Side-chain replacements in a minibinder against a putative restriction endonuclease domain

The target was a putative restriction endonuclease domain-containing protein from Acidobacteriota, possibly a single domain of it: MAALAESPVLIQASLAGLPMPVVLRLPEPMTDEELIAFSRRNRPYRIERNADGELEIMSPVGFDGGQRELLVMRVLGNWAEEHGGVCVSCDTGFTMADSSVRSPDSSWISDARINALTDAERRRFPPLCPEFLVEILSETDSRATLQAKMEMWIANGAQLAWMIDPFSATVSVYRPHSAVEVLDRPDWVEADAVVAGFRLETSRLWAK

The starting design was a minibinder of 66 residues: MDEIQKALDKILETQKEVFEERKKEKGVKGTFSGHAIITLDKNGKVKEVSADVIWDFDDDEEEEEE

The predicted pose of the binder on its target:
């Protein structure tokens, strides 16, 4: 049997009971292959790698978060089917130029960038930053932490990114070289740039 | 796992007290948030527990203009 390409630093105990979200500092960073295997073994936790090689581990979303994620993915996926590009789910990780691996709640990638991927890259974390992505604040998220992550998305090459806060009923719109635009309880949010024409009706997104 | 939670609780309790005192001094609303940081050794055992804490004070929001 061939040697398994697993990290010698494996979490042997269950992640249950840890105070989520948690950052794990490892003696050595995992490779992308090790991270894939580790994430699979630890479903349904959401596991990302930051630029320093630390693992950021988050609880799965609750019922309402799942409904919001699905709504956004469905509307964006339907739009992409008619207008081009590919929408992918919250389980899709991307390796950024800064070596981080992040999984936005929903993302859109142009056909040109999808078509440039090799088969190997498509089977792993694609080495790209989506052109457009949406992050939805959950009850357990720190708003400040998610805001910083939105800035990292833009710094890594995203051309448009939305942070949806169901609890304050806001949508924050991030663009390169621009101040954040905050929309207060909009009826819909209209995209621009590479996803011009995409619109998201918002009435079902707000916390009750 | 109890040792990790106890260490984290102690760290957060101390920082929460400082945050609450500072919030009272400023006379504004604010939020205290953060996450655990767990450092593992080469055997996957816990070497250190710390926290990354965020204090976010609602300093004077813009007042509505008449």
């Amino acid at each position: 049997m061939a040697a398994l390409a697993e990290s010698p630093v494996l979490i042997q105990a269950s992640l249950a009971g840890l105070p989520m979200p948690v950052v794990l500092r490892l003696p050595e960073p995992m490779t992308d292959e090790e991270l894939i295997a580790f994430s699979r073994r630890n479903r349904p936790y959401r596991i990302e790698r930051n630029a320093d090689g630390e693992l950021e581990i988050m609880s799965p979303v609750g019922f309402d978060g799942g409904q919001r994620e699905l709504l956004v993915m469905r509307v964006l996926g339907n739009w992409a089917e008619e207008h081009g590009g590919v929408c992918v789910s919250c389980d899709t990780g991307f390796t950024m130029a800064d070596s981080s691996v992040r999984s936005p709640d929903s993302s859109w990638i142009s056909d040109a960038r999808i078509n440039a991927l090799t088969d190997a890259e498509r089977r792993r974390f694609p080495p790209l930053c989506p052109e457009f992505l949406v992050e939805i604040l959950s009850e357990t998220d720190s708003r400040a932490t998610l805001q910083a992550k939105m800035e990292m998305w833009i710094a890594n090459g995203a051309q448009l990114a939305w942070m949806i806060d169901p609890f304050s009923a806001t949508v924050s719109v991030y663009r390169p070289h621009s101040a954040v635009e905050v929309l207060d309880r909009p009826d819909w949010v209209e995209a621009d740039a590479v996803v011009a024409g995409f619109r998201l009706e918002t009435s079902r997104l707000w916390a009750k | 796992m109890d040792e990790i939670q106890k260490a984290l609780d102690k760290i957060l309790e101390t920082q929460k007290e400082v945050f609450e005192e500072r919030k009272k001094e400023k006379g504004v609303k604010g939020t205290f948030s953060g996450h655990a940081i767990i450092t593992l050794d080469k055997n996957g055992k816990v070497k250190e527990v710390s926290a990354d804490v965020i204090w976010d004070f609602d300093d004077d929001e813009e007042e509505e203009e008449e």

All structures and binding changes described here were predicted by computation, and none was observed experimentally.

The site centred on a target strand running from Val22 to Arg25. The binder's first strand lay alongside it, with backbone hydrogen bonds from Ala36 to target Val23, from Ile38 to Val23 and Arg25, and from Leu40 to Arg25. On one flank, Leu8 of the binder's first helix rested on target Pro19. Elsewhere, binder Ser33 hydrogen-bonded to target Ser142, and binder Ile54 met target Ala144. Each variant was built on, and compared with, the best design so far, termed the incumbent.

1. For Gln5Leu with Ile37Asp, predicted affinity showed no real departure from the incumbent, which was retained. In the binder's helix, Gln5 had grazed target Gly17 and Pro19, whereas leucine found no lasting partner. On the strand, Ile37 had lain against target Arg25, which aspartate hardly reached despite its complementary charge. The binder also adopted a different orientation, complicating any reading of either replacement.

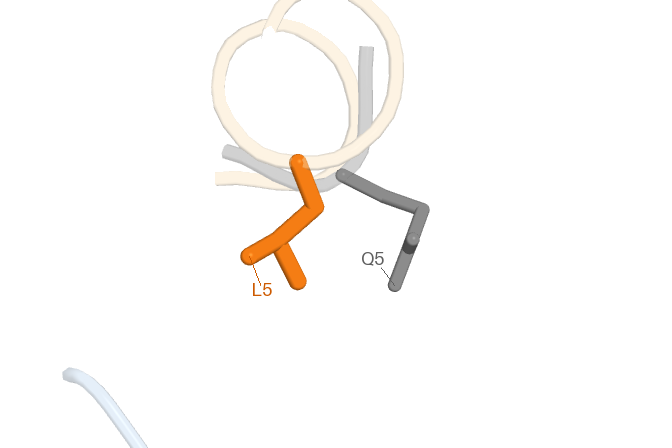
Gln5Leu, with the old binder superposed on the new pose and no target residue near enough to draw; in the close-ups, old side chains are gray, new ones orange and target residues blue. These views use one predicted model apiece and draw its polar contacts as dashes; the text goes by what most predictions agree on, which may be fewer bonds.

2. Asp41Phe and Lys42Val were introduced together, and the predicted outcome was a decline in binding. Both original residues sat in a binder loop at the fringe of target Pro27. The variant could not be placed reliably on the target. Such marginal contacts hardly explained the loss, although two hydrophobic side chains may have suited this loop poorly.

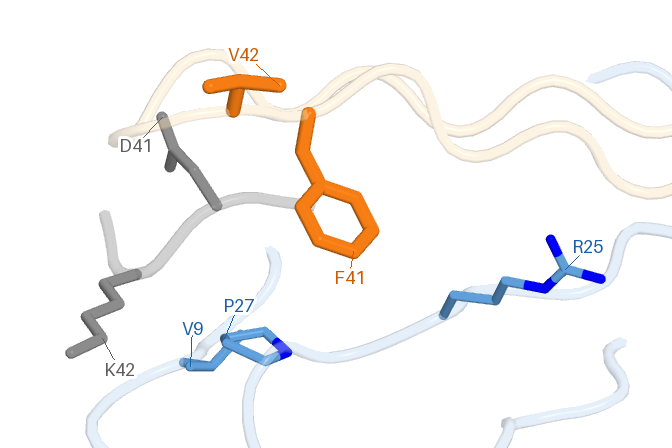
Asp41Phe and Lys42Val superposed on the earlier pose, with target Val9, Arg25 and Pro27.

3. With Ile37Glu and Ile38Asp, the binder ended up binding worse in the model, and no dependable complex emerged. Ile37 had contacted target Arg25, while the Ile38 side chain had nestled against target Val22 and Leu24. A carboxylate facing those nonpolar residues would be costly to strip of water, a plausible cause, though the replacements were not separated.

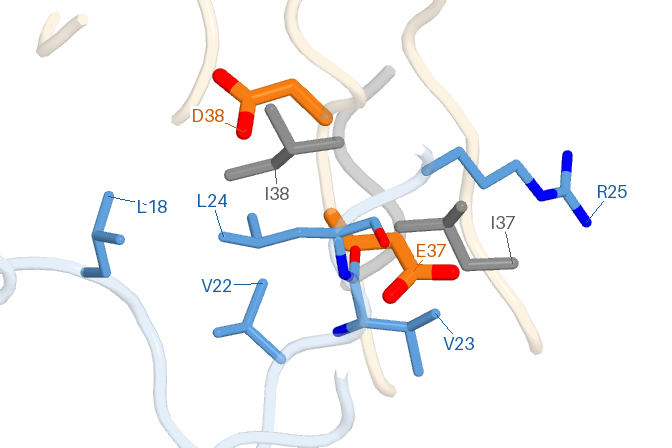
Ile37Glu and Ile38Asp superposed on the earlier pose, with target Leu18, Val22, Val23, Leu24 and Arg25.

4. The computed verdict on Met1Gly with Thr39Trp was that binding worsened. Binder Met1 had made no persistent contact, whereas Thr39 had leaned on target Arg25 from within the paired strand. The variant's placement was uncertain. Tryptophan may have been too bulky there, but an effect of the terminal replacement could not be excluded.

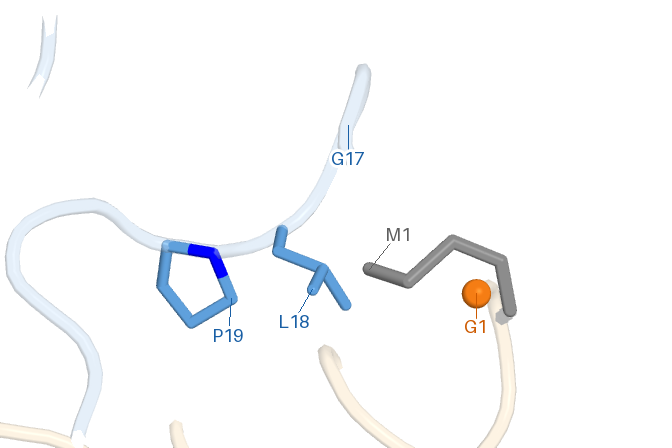
Met1Gly superposed on the earlier pose, with target Gly17, Leu18 and Pro19.

5. After Ile38Gly alone, predicted affinity was lower, and the model settled on no trustworthy arrangement. Glycine retains the backbone groups that had bonded to target Val23 and Arg25, but offers no side chain to Val22 and Leu24 and makes a strand more flexible. Together with the aspartate variant, this suggested that the pairing needed hydrophobic support at position 38.

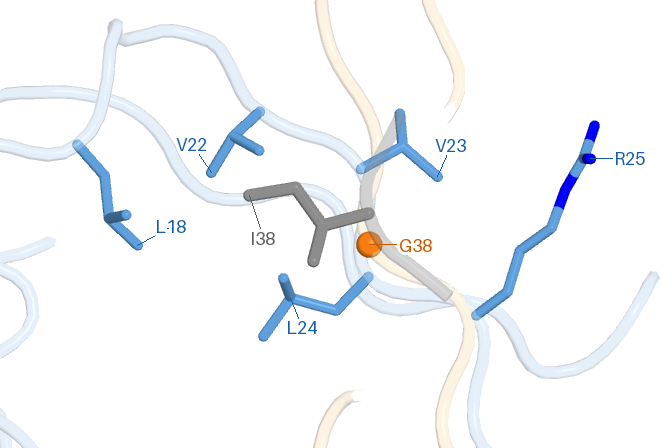
Ile38Gly superposed on the earlier pose, with target Leu18, Val22, Val23, Leu24 and Arg25.

6. Met1Val with Ile37Met brought a predicted decline from the incumbent, again without a well-defined complex. Binder Met1 had lacked a steady partner, and Ile37 had rested on target Arg25. Methionine lacks the β-branching that favors strands, but so does the aspartate tolerated in the first variant, so the cause remained unclear.

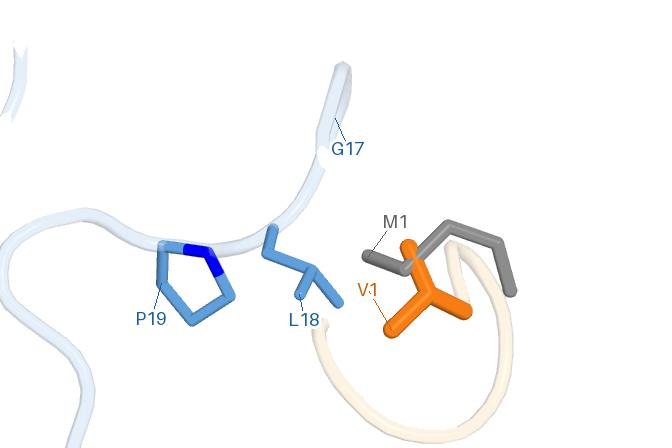
Met1Val superposed on the earlier pose, with target Gly17, Leu18 and Pro19.

7. Gln5Lys and Ala36Pro were made together, and the modelled result was an improvement, giving a new incumbent. Where Gln5 had only skimmed the target loop, lysine lay against its Ala16 and Leu18. Pro36 kept the backbone hydrogen bond to target Val23, as proline can through its carbonyl, and added contacts with Leu18, Pro19 and Val22. The binder shifted, bringing its Leu12 onto target Pro19. Fuller coverage of this nonpolar patch probably helped, though neither replacement could be credited alone.

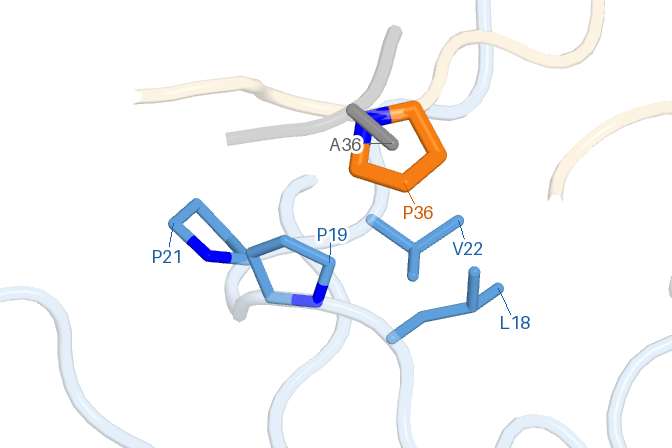
Ala36Pro, with target Leu18, Pro19, Pro21 and Val22.

8. As for Leu12Gly with His35Tyr, the binder was predicted to bind less well. Glycine gave up the contact between Leu12 and target Pro19, and may also have loosened the helix. On the strand, His35 had touched target Pro21 and hydrogen-bonded to Thr145; tyrosine kept Pro21 and reached Val23 but lost the bond. Either loss could have contributed.

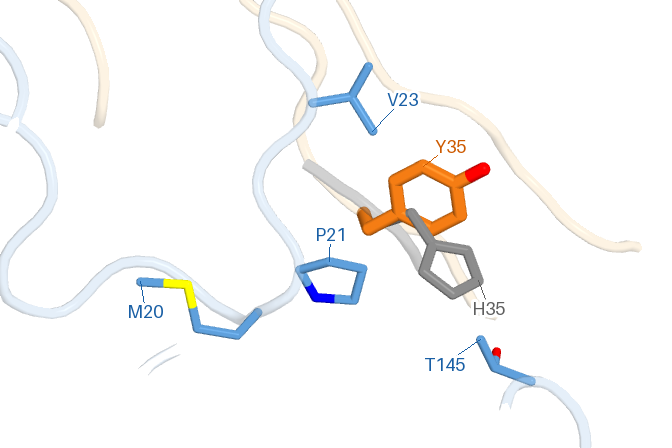
His35Tyr, with target Met20, Pro21, Val23 and Thr145.

9. Predicted binding held steady with His35Glu and Leu40Phe, and the incumbent stood. Glutamate traded target Pro21 and the Thr145 hydrogen bond for contact with Val23. Phenylalanine preserved the backbone bond to target Arg25 but met Ile11 and Leu24 instead of Leu4. As the binder shifted, its Met1 and Ile38 reached target Leu18 and its Leu8 moved from Leu18 to Pro19, while its Lys5 left Leu18 and its Leu12 left Pro19. Gains and losses may have cancelled.

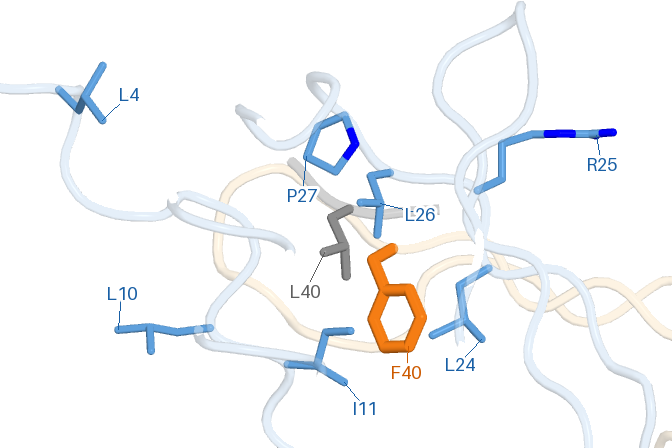
Leu40Phe, with target Leu4, Leu10, Ile11, Leu24, Arg25, Leu26 and Pro27.

10. After Gly34Leu, computed affinity was about the same, and the replacement was not kept. Like glycine, leucine merely brushed target Pro19, so its bulk added little. Binder Ile4 and His35 gained packing on target Leu18 and Thr145, respectively, but binder Lys5, Leu12 and Leu40 lost their hold on target Leu18, Pro19 and Leu4.

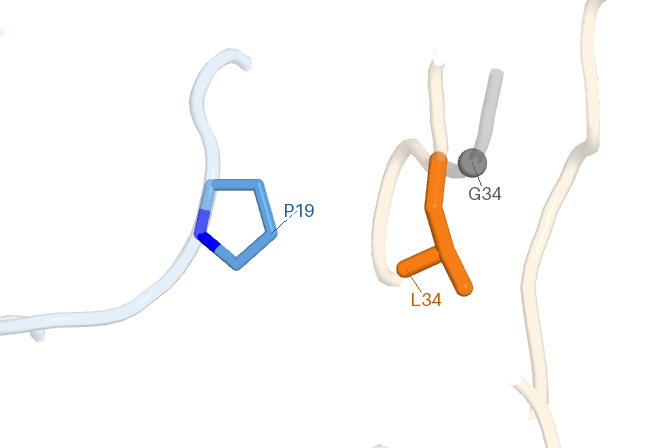
Gly34Leu, with target Pro19.

11. Lys5Arg with Leu40Ile produced no appreciable predicted change, leaving the incumbent in place. Arginine stayed against target Leu18 and hydrogen-bonded to the backbone of Ala16. Isoleucine kept target Leu4 and the Arg25 backbone bond while adding Leu24. Both replacements conserved the original chemistry, which may explain their tolerance.

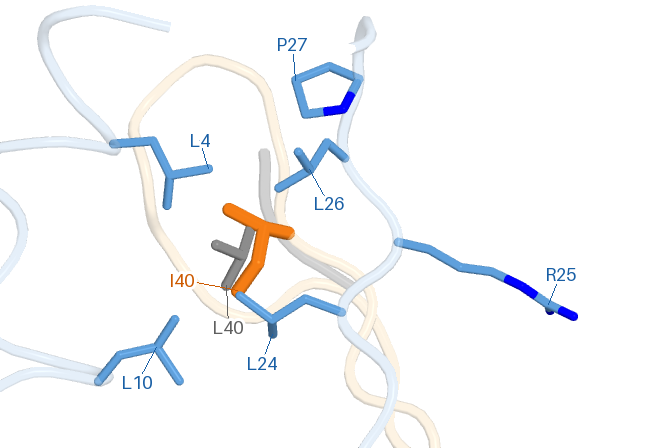
Leu40Ile, with target Leu4, Leu10, Leu24, Arg25, Leu26 and Pro27.

12. The binder next received Asp9Leu and Asp56Glu; predicted binding improved, and both were carried forward. In the helix, Asp9 had scarcely reached target Leu18, whereas leucine packed against it. On the second strand, Asp56 had no regular partner, and glutamate only just reached target Ala144. Exchanging a charge for a hydrophobe beside Leu18 seemed the likelier source of the gain, but was not tested alone.

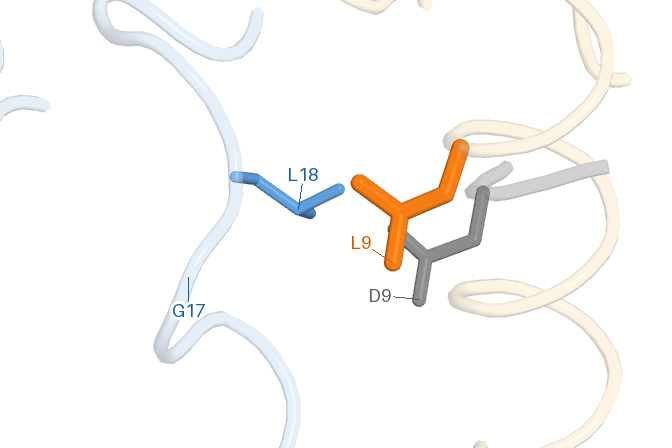
Asp9Leu, with target Gly17 and Leu18.

13. With His35Ile and Leu40Phe, the binder was expected to bind better, and this variant became the incumbent. His35 had by then rested on target Pro21 and Val23; isoleucine touched these and Thr145 only lightly, though it favors a strand conformation. Phenylalanine retained target Leu4 and the Arg25 backbone bond and added Leu24, perhaps filling that hydrophobic recess better. Since Phe40 had brought no net gain alongside Glu35, the benefit may have depended on position 35 or on the intervening replacements.

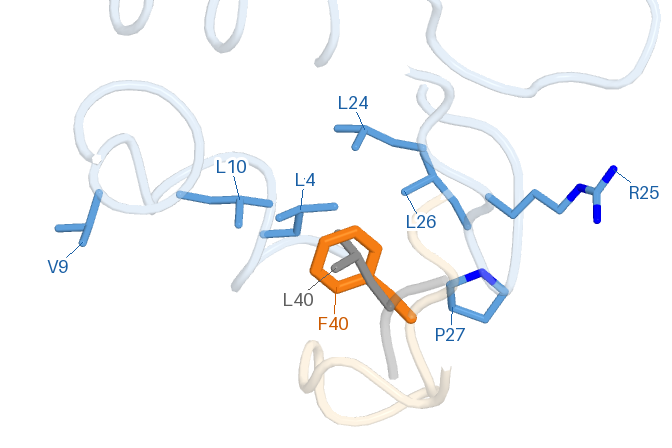
Leu40Phe, with target Leu4, Val9, Leu10, Leu24, Arg25, Leu26 and Pro27.

14. For Ser33Thr alone, the computed verdict was improved binding, and it was adopted. Threonine maintained the hydrogen bond to target Ser142, while binder Ile35 settled against target Thr145. The added methyl group plausibly steadied the strand without sacrificing the hydroxyl.

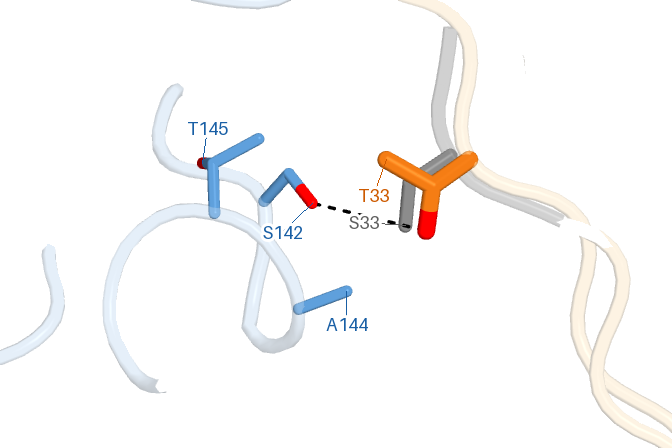
Ser33Thr, with target Ser142, Ala144 and Thr145.

15. After Asp52Tyr and Glu56Trp, predicted affinity was far lower, and the variant was discarded. These acidic residues of the binder's second strand had been in glancing contact with target Arg25 and Ala144, respectively. No credible complex was obtained with the aromatics. Crowding or a lost attraction to Arg25 might have been responsible, but the slight original contacts did not account for so large a fall.

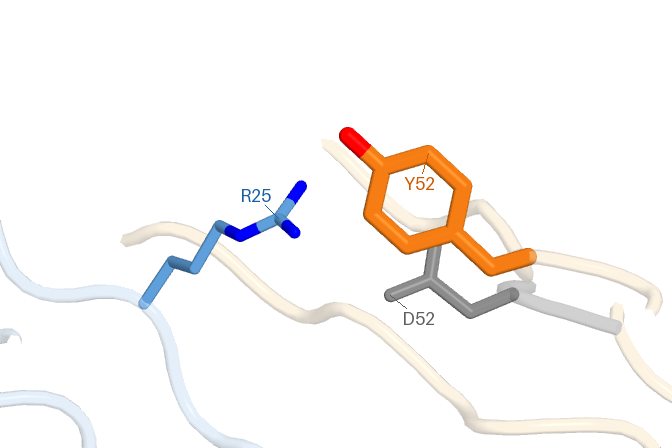
Asp52Tyr superposed on the earlier pose, with target Arg25.

The best design overall was the fourteenth variant, carrying Gln5Lys, Asp9Leu, Ser33Thr, His35Ile, Ala36Pro, Leu40Phe and Asp56Glu. It was predicted to bind far better than the starting design, through a confidently modelled interface. Its sequence was: MDEIKKALLKILETQKEVFEERKKEKGVKGTFTGIPIITFDKNGKVKEVSADVIWEFDDDEEEEEE

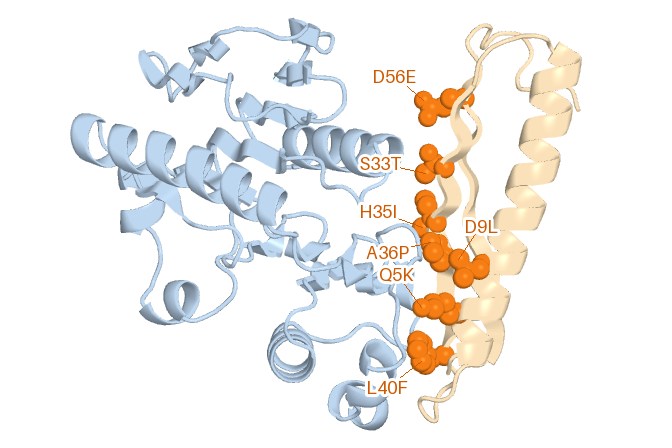
The whole final complex, with the target pale blue, the binder pale orange and side chains that differ from the start as orange spheres.

The predictions favored a binder strand paired with target Val23 and Arg25 through the backbone of positions 36, 38 and 40, and supported by nonpolar side chains: proline at 36 against target Pro19 and Val22, isoleucine at 38 against Val22 and Leu24, and a large hydrophobe such as phenylalanine at 40 against Leu4, Leu10 and Leu24. Binder Ile37 and Thr39 lay against target Arg25. From the helix, the preferred design covered target Leu18 and Pro19 with leucines at 8, 9 and 12, while a long basic residue at 5 reached the backbone of Ala16. Threonine at 33 supplied a hydroxyl for target Ser142, and isoleucines at 35 and 54 met Thr145 and Ala144. The clearest thing to avoid was the loss of the hydrophobic side chain at 38. On evidence from paired replacements only, the predictions also disfavored glycine at 12, tryptophan at 39, hydrophobes at 41 and 42, and, most strongly, large aromatics at 52 and 56 together.